The target is a DUF1579 domain-containing protein from Rhodobacterales.

Target sequence: MHRPLLTLLACLATGAALAQTPERPLPRDIFAHLAANTWAFPDVTGMHCDENPHSITFDTARKTSWFDWRGPMTNYLGEIDQQGVYDVLESDDGSITMFLHGEQRTTDAGEPVVWILRLIDGGEAYCWDRTDWSPPRCTHLHIRCHGPAPMS

Starting antibody Fv, with VH and VL each numbered sequentially: VH: QVQLVESGGGVVQPGRSLRLSCAASGFTSKGYADHWVRQAPGKGLEWVALINYKGDKKYYADSVKGRFTISRDNSKNTVYLQVNTLRAEDTALYYCARFGHLPPNPDGILETYWGQGTLVTVSS VL: QSVLTQPPSVSAAPGQMVTISCSGSSSNLGLDGISWYQHLPGTAPKLLIYDNFFRASGIPDRFSGSKSGTSVTLGITGLQTGDEADYYCGTYDASQRRLVFGGGTKLTVL

The predicted pose of the binder on its target:
């Protein structure tokens, strides 16, 4: 693993689950790990594991990803949806580089924004980084849900 | 032209009750969470209570737990704060705030809306 | 228990730059995103920055957020007299299901 550890400091500021151990090994297959779990973004709107967990799925070729949440949400364009769809551009053991379908935001250089999903704390959480950010960042921190909230 | 407007504040004696209201208008989206935040004279912002859009999840600051009740009536687009057993330290300007959804990925934007506040003064 | 610490005041001249720090216990700033609010006298609070880095809608790019370790910083460049306000950092403590605000920073534009 050759990733900046900005996300490690983010892990240390969270609740008890992320403070369990200083180091956890990454899962063997990031795609399988993401798909085997549900996830939540615990924000001020109350989007916790018991309210609106989301599922992450991939096609067989692992070139497209679907993020599905239980209830409709407002996206950055002000549109109501329940699904985000991404092209998978590349990956390594701890991250997946992804392009959001319909992305209209641009970098300072005028290029379309390209996102990086990054596992942290051995896959107990993930956050978002961007290919154009230097140093790397960890935003929109999501936690792995434990217990019964299966989504299809 | 979205708007939140608080009302129901006033001057009351200790031990009395008030009901604060937060009327929302111009909102077309659903799924907001609503908060009450107060500011005592010369002090910073203090979070008081939270209610989800459905109204079935409610959370309170320790300083008001057991005395204050947050509720909502979505048919009237209104959030309420019942403030019981008022104390001098409850004197504050009470804001309601509406926080929009932030989806579980980077395509979300945090939208927040605040009212101008309603003043509660607790004095003998 | 989450606690956010800010300096009580900062000052700078018009046209200059200022930064305002927000720090907390290590458990807060590791996962929970920091928002910044401007509270002008006589008005409602206004969201400036959310999730450490993102400007809220309509906020000019002279307002910026950054993070280094457990410290999150609001940066304001090209200071204007209208920027004189109280600034609060805030976060949502997901384990306690509550908002937490810092103590606030009074910005004086001299």
């Amino acid at each position: 693993m050759h990733r900046p550890l900005l996300t490690l400091l983010a892990c240390l500021a969270t609740g008890a689950a992320l403070a369990q151990t200083p180091e956890r090994p990454l899962p063997r297959d990031i795609f399988a790990h993401l798909a085997a779990n549900t996830w939540a973004f615990p924000d001020v709107t109350g989007m916790h594991c018991d309210e609106n967990p989301h599922s992450i799925t991939f096609d067989t070729a692992r070139k497209t990803s679907w993020f599905d949440w239980r209830g409709p949400m407002t996206n950055y364009l002000g549109e109501i949806d329940q699904q985000g769809v991404y092209d998978v551009l590349e990956s390594d053991d701890g991250s997946i580089t992804m392009f959001l379908h319909g992305e209209q935001r641009t970098t300072d250089a005028g290029e379309p924004v390209v996102w990086i999903l990054r596992l942290i704390d051995g896959g107990e959480a993930y956050c978002w980084d961007r290919t154009d950010w230097s140093p790397p960042r960890c935003t929109h921190l999501h936690i792995r849900c434990h217990g019964p909230a299966p989504m299809s | 032209q979205v708007q939140l407007v608080e009302s129901g504040g006033g001057v009351v004696q200790p031990g009395r009750s008030l009901r604060l209201s937060c009327a929302a208008s111009g909102f077309t989206s659903k799924g907001y969470a609503d908060h009450w935040v107060r500011q005592a004279p010369g002090k910073g912002l203090e979070w008081v209570a939270l209610i989800n859009y459905k109204g079935d999840k409610k959370y309170y600051a320790d300083s008001v737990k057991g005395r204050f009740t947050i509720s909502r009536d979505n048919s009237k687009n209104t959030v309420y704060l019942q403030v019981n057993t008022l104390r001098a330290e409850d004197t504050a300007l009470y804001y309601c705030a509406r926080f929009g959804h932030l989806p579980p990925n980077p395509d979300g934007i945090l939208e927040t809306y605040w009212g101008q506040g309603t003043l509660v003064t607790v004095s003998s | 228990q989450s606690v956010l610490t800010q300096p009580p005041s900062v000052s700078a001249a018009p046209g200059q730059m200022v930064t305002i720090s927000c720090s907390g216990s290590s458990s807060n700033l590791g996962l929970d995103g920091i928002s910044w609010y401007q509270h002008l006298p006589g008005t409602a609070p206004k969201l400036l920055i959310y999730d450490n880095f993102f400007r809220a809608s309509g906020i000019p790019d002279r307002f910026s957020g950054s993070k280094s370790g457990t410290s999150v910083t609001l940066g304001i460049t090209g200071l204007q007299t209208g920027d004189e306000a109280d600034y609060y950092c805030g976060t949502y403590d997901a384990s306690q299901r509550r908002l937490v605000f810092g103590g606030g920073t009074k910005l004086t534009v001299l």

Nothing was measured in the lab; every structure and outcome here is a computed prediction.

## VH F99H

VH F99, in CDR-H3, rested against the target's V44. With histidine there, the Fv was far less likely to bind, by the model, and no reliable pose emerged. A valine probably suits a nonpolar ring better than a polar imidazole. The starting design remained the baseline.

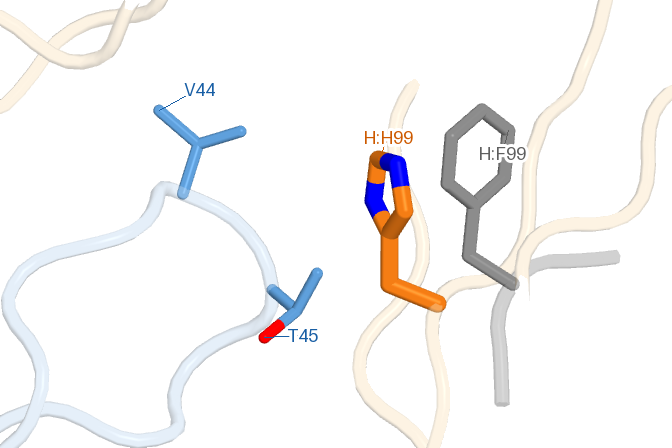
VH F99H near V44 and T45, with the old side chain gray, the new one orange and target residues blue. Only one of the repeated predictions is pictured each time, with dashes for its possible hydrogen bonds; some don't hold up in repeat predictions, and the text doesn't count them.

## VH P106F and VL D51S

VH P106 lay against target W115 and W128, its backbone hydrogen-bonded to R105. VL D51, in CDR-L2, touched target T139 and hydrogen-bonded to H140. Replacing both was predicted to weaken binding severely, and the mutant was dropped. The model could not place it convincingly. Phenylalanine may have crowded the tryptophans, or serine may have been too short to reach H140.

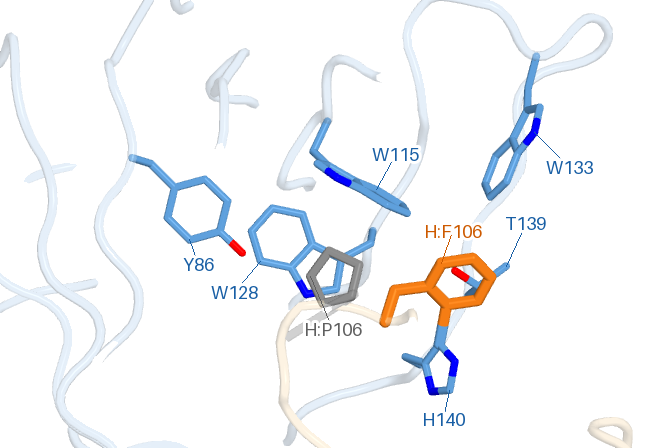
VH P106F with target W115, W128 and H140.

## VL S27L and N28Q

Neither of these CDR-L1 residues had a lasting contact with the target. The mutant was about as likely to bind as the baseline, by the model, and was not kept. The new side chains also stayed clear, and VL L31 lost its contact with target A10 at no apparent cost.

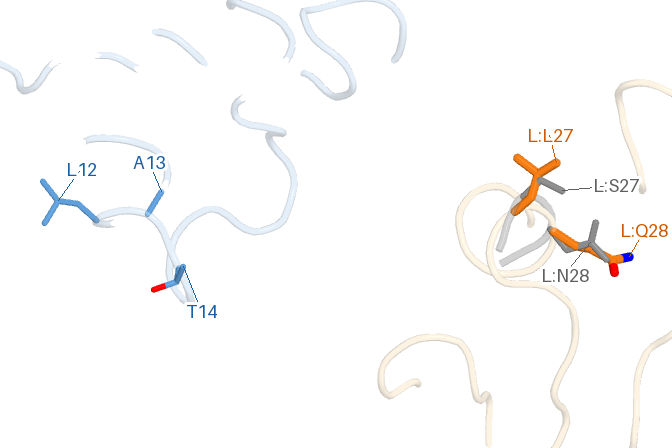
VL S27L and N28Q with target L12, A13 and T14.

## VH D107T and L110S

VH D107 made a backbone-to-backbone hydrogen bond with target Y76 and touched L100, its charge close to that of D81. VH L110 only grazed target V44. Together the substitutions were predicted to weaken binding, so the baseline stood. Threonine kept the bond and the L100 contact and added target W69 and Y86, while serine lost V44. Removing a likely repulsion was not enough, perhaps because the leucine mattered more than its light contact suggested.

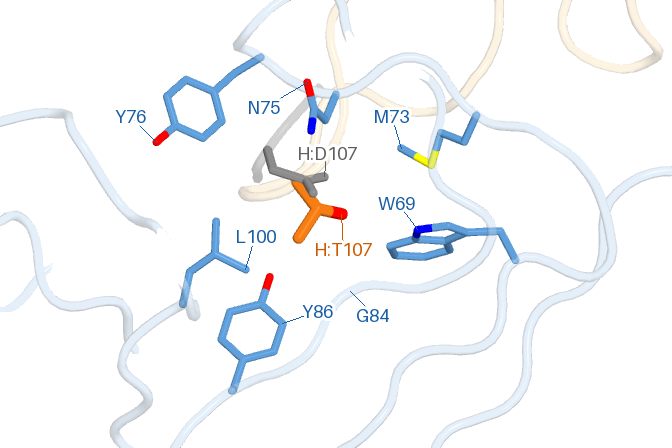
VH D107T with target W69, Y76, Y86 and L100.

## VH P106V and VL F53Y

This mutant changed the proline beside target W115 and W128, along with VL F53, which lay against target R137 and T139. It was more likely to bind, by the model, and became the baseline. Valine preserved the tryptophan contacts and the backbone bond to R105 and also reached target H140; tyrosine kept the phenylalanine's partners. A compact branched side chain may fill this aromatic site better, although neither substitution was tested alone.

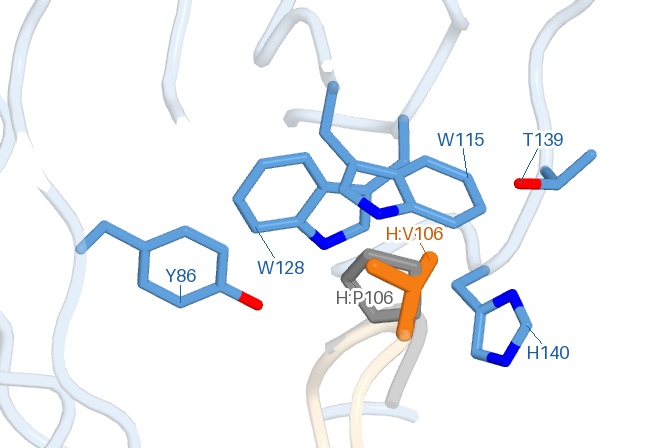
VH P106V with target W115, W128 and H140.

## VH G100V and VL L99Y

VH G100 brushed target T45, and VL L99, in CDR-L3, touched target V44. The model predicted weaker binding for this pair, which was discarded. Neither new residue held a contact, the pose shifted, and VH F99 came off V44. There may be too little room here for one or both larger side chains.

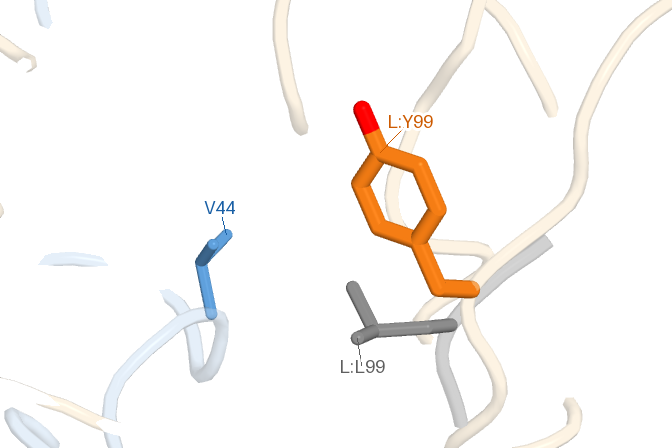
VL L99Y with target V44.

## VH K30S

VH K30, in CDR-H1, made no consistent contact with the target. Serine was predicted to strengthen binding and was carried into the baseline. It made no consistent contact either, so the interface offers no direct explanation.

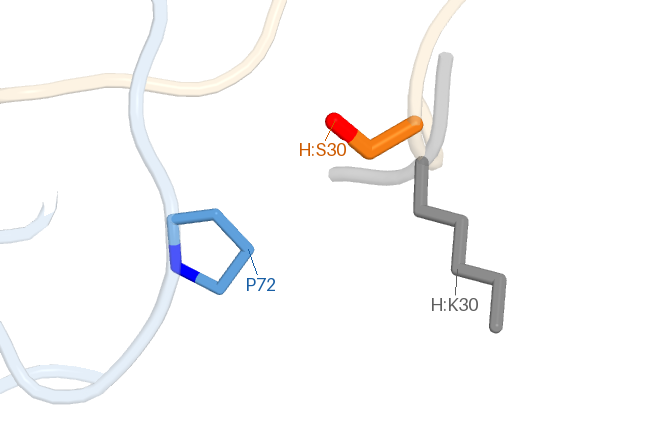
VH K30S near target P72, with the old binder laid onto the new pose.

## VH L50K and VL A94I

VH L50, in CDR-H2, had no stable partner on the target, while VL A94 touched target P42. By the model, the mutant was less likely to bind, and the baseline was retained. Isoleucine still met P42, and lysine gained a salt bridge to target E51 and a hydrogen bond to the G46 backbone. However, VH N52 lost its own hydrogen bond to E51. That trade, or the cost of partly burying a charge, may have offset the gains; the isoleucine could also be responsible.

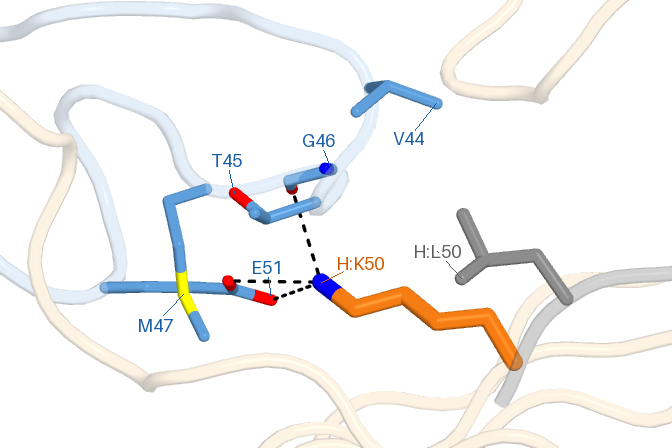
VH L50K with target G46 and E51.

## VH S30N and VL F54Y

VH S30 stood clear of the target, whereas VL F54 lay against target T139 and H140. These substitutions were predicted to weaken binding sharply and were not kept. Asparagine remained out of contact, and tyrosine held both partners and added target W133. The contacts do not account for so large a loss, and position 30 had already mattered without touching anything.

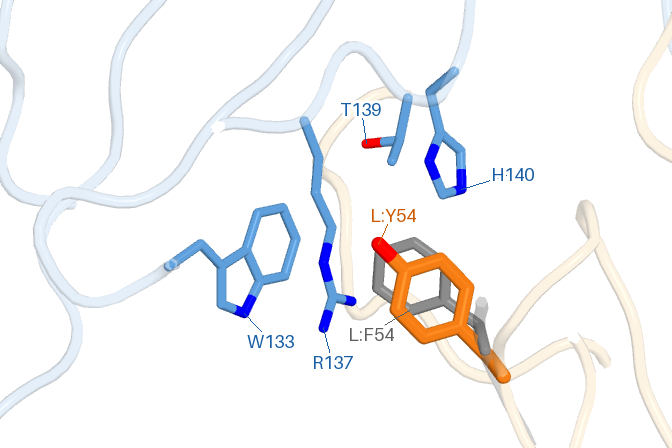
VL F54Y with target W133, T139 and H140.

## VH L102F

In the baseline, VH L102 leaned on target M73. Phenylalanine alone made the Fv less likely to bind, by the model, so leucine stayed. The ring only skimmed target G71, P72 and M73, and VL A94 lost target P42. In this setting the larger side chain apparently seated poorly.

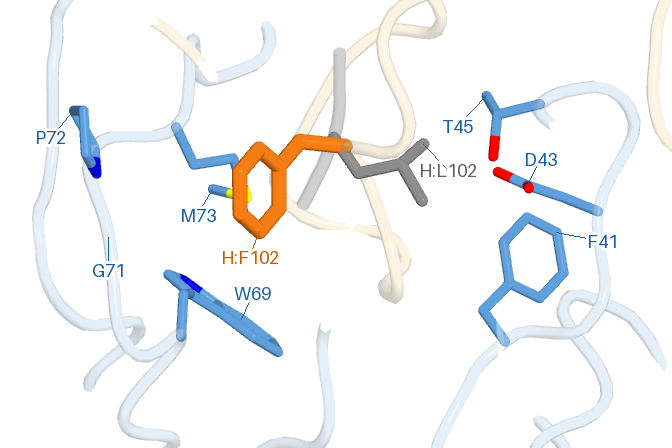
VH L102F with target G71, P72 and M73.

## VH L102F and V106P

Here the leucine on target M73 was replaced while VH V106, which touched target W115, W128 and H140, reverted to proline. Predicted binding weakened, and the baseline was unchanged. The pose moved: phenylalanine met target F41 and H140, proline lacked valine's H140 contact, and both VH H35 and VH F99 lost target V44. That disruption is a plausible cause, but since L102F was unfavorable alone, the proline's share is unclear.

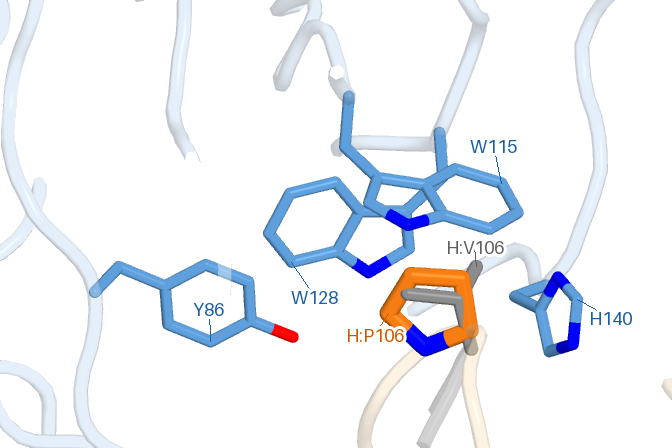
VH V106P with target W115, W128 and H140.

## VH F99W

VH F99 contacted both V44 and T45 of the target in this baseline. Tryptophan left the Fv much less likely to bind, by the model, and was rejected. It touched only T45, and VH H35 lost its hydrogen bond to the V44 backbone. With histidine also disfavored, the site seems to need phenylalanine's particular size and nonpolar character.

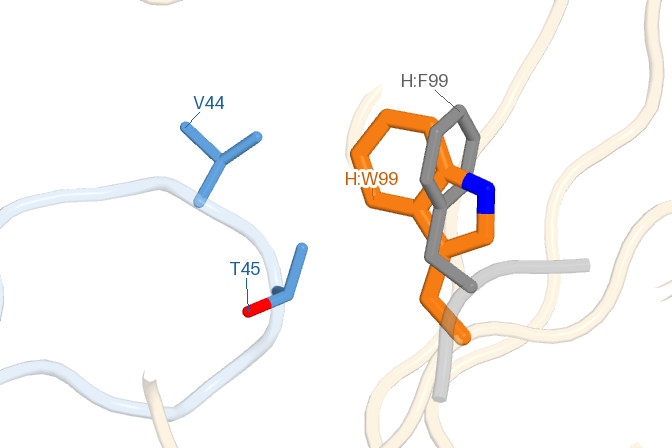
VH F99W with target V44 and T45.

## VH L102F and VL G33Q

The leucine against target M73 was changed together with VL G33, a CDR-L1 residue with no persistent target contact. This combination was predicted to strengthen binding and became the baseline. Phenylalanine now settled on M73, and glutamine lightly touched target F41. VH H101 gained target F41, VH P103 gained target N75, and VL D51 added a backbone hydrogen bond with target T139. Because L102F alone had lost ground, glutamine made the difference in this pairing, perhaps by adjusting how CDR-H3 sat. It was never tested without the phenylalanine.

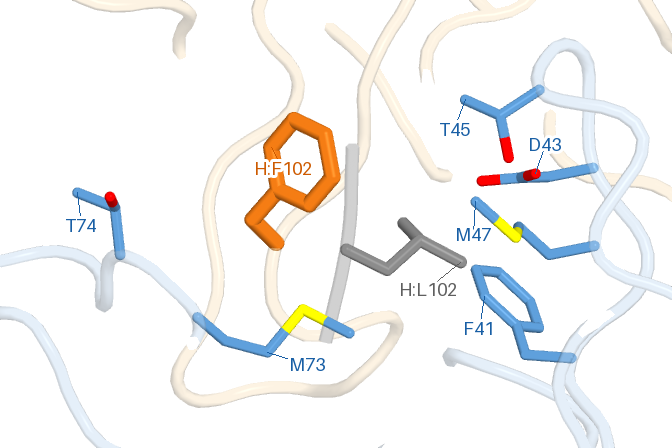
VH L102F with target F41, M73 and T74.

## VH G100S and P104I

VH G100 was in marginal contact with target T45; VH P104 touched target F41 and hydrogen-bonded through its backbone to H142. The mutant was less likely to bind, by the model, and was set aside. Serine still only brushed T45, and isoleucine kept the proline's contacts while adding target H54 and W69. Yet VL D51 loosened against target T139 and H140, and VL Y92 lost a hydrogen bond to target H48. Glycine and proline both shape backbones, so replacing them may have altered the loop's fit.

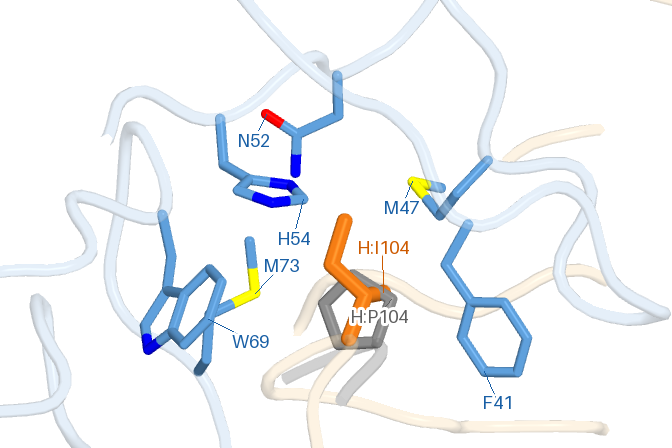
VH P104I with target F41, H54 and W69.

## What the target wants

The best design carried VH K30S, L102F and P106V with VL G33Q and F53Y. By the model, it was far more likely to bind than the starting Fv, and its interface was confidently predicted.

Final sequence: VH: QVQLVESGGGVVQPGRSLRLSCAASGFTSSGYADHWVRQAPGKGLEWVALINYKGDKKYYADSVKGRFTISRDNSKNTVYLQVNTLRAEDTALYYCARFGHFPPNVDGILETYWGQGTLVTVSS VL: QSVLTQPPSVSAAPGQMVTISCSGSSSNLGLDQISWYQHLPGTAPKLLIYDNYFRASGIPDRFSGSKSGTSVTLGITGLQTGDEADYYCGTYDASQRRLVFGGGTKLTVL

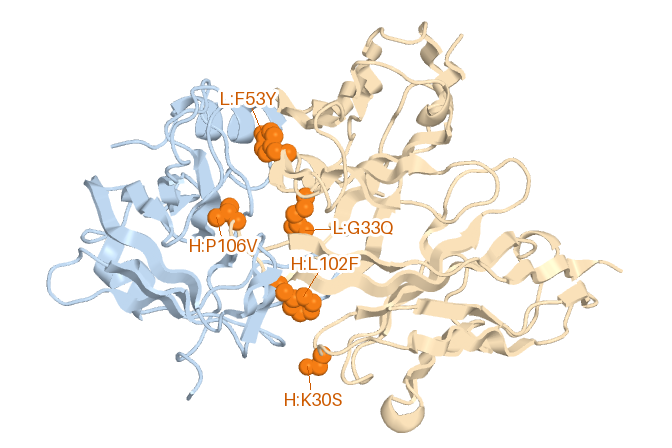
The whole final complex, with the target pale blue, the binder pale orange and side chains that differ from the start as orange spheres.

The predictions favor a snug fit around target V44, with phenylalanine at VH 99, leucine at VH 110 and a hydrogen bond from VH H35. Further along CDR-H3, they favor a compact hydrophobic residue such as valine at VH 106, against target W115, W128 and H140, with backbone bonds from VH 104, 106 and 107 to target H142, R105 and Y76. Phenylalanine at VH 102 suited target M73 only alongside VL Q33, and serine was preferred at VH 30 for reasons unseen.

In the favored design, VL D51 and the aromatic VL Y53 and F54 cover target R137, T139 and H140. VL Y92 spans target P42 to V44 and bonds to H48, while positively charged VH K57 and VL R97 meet the acidic target D50 and, for the lysine, E51.

The predictions argue against histidine or tryptophan at VH 99. More tentatively, since these came in pairs, they disfavor extra bulk at VH 100, VH 106 or VL 99, and replacing VH P104, VL D51 or VL F54. An added contact or salt bridge was no guarantee of stronger predicted binding, particularly when existing contacts were lost.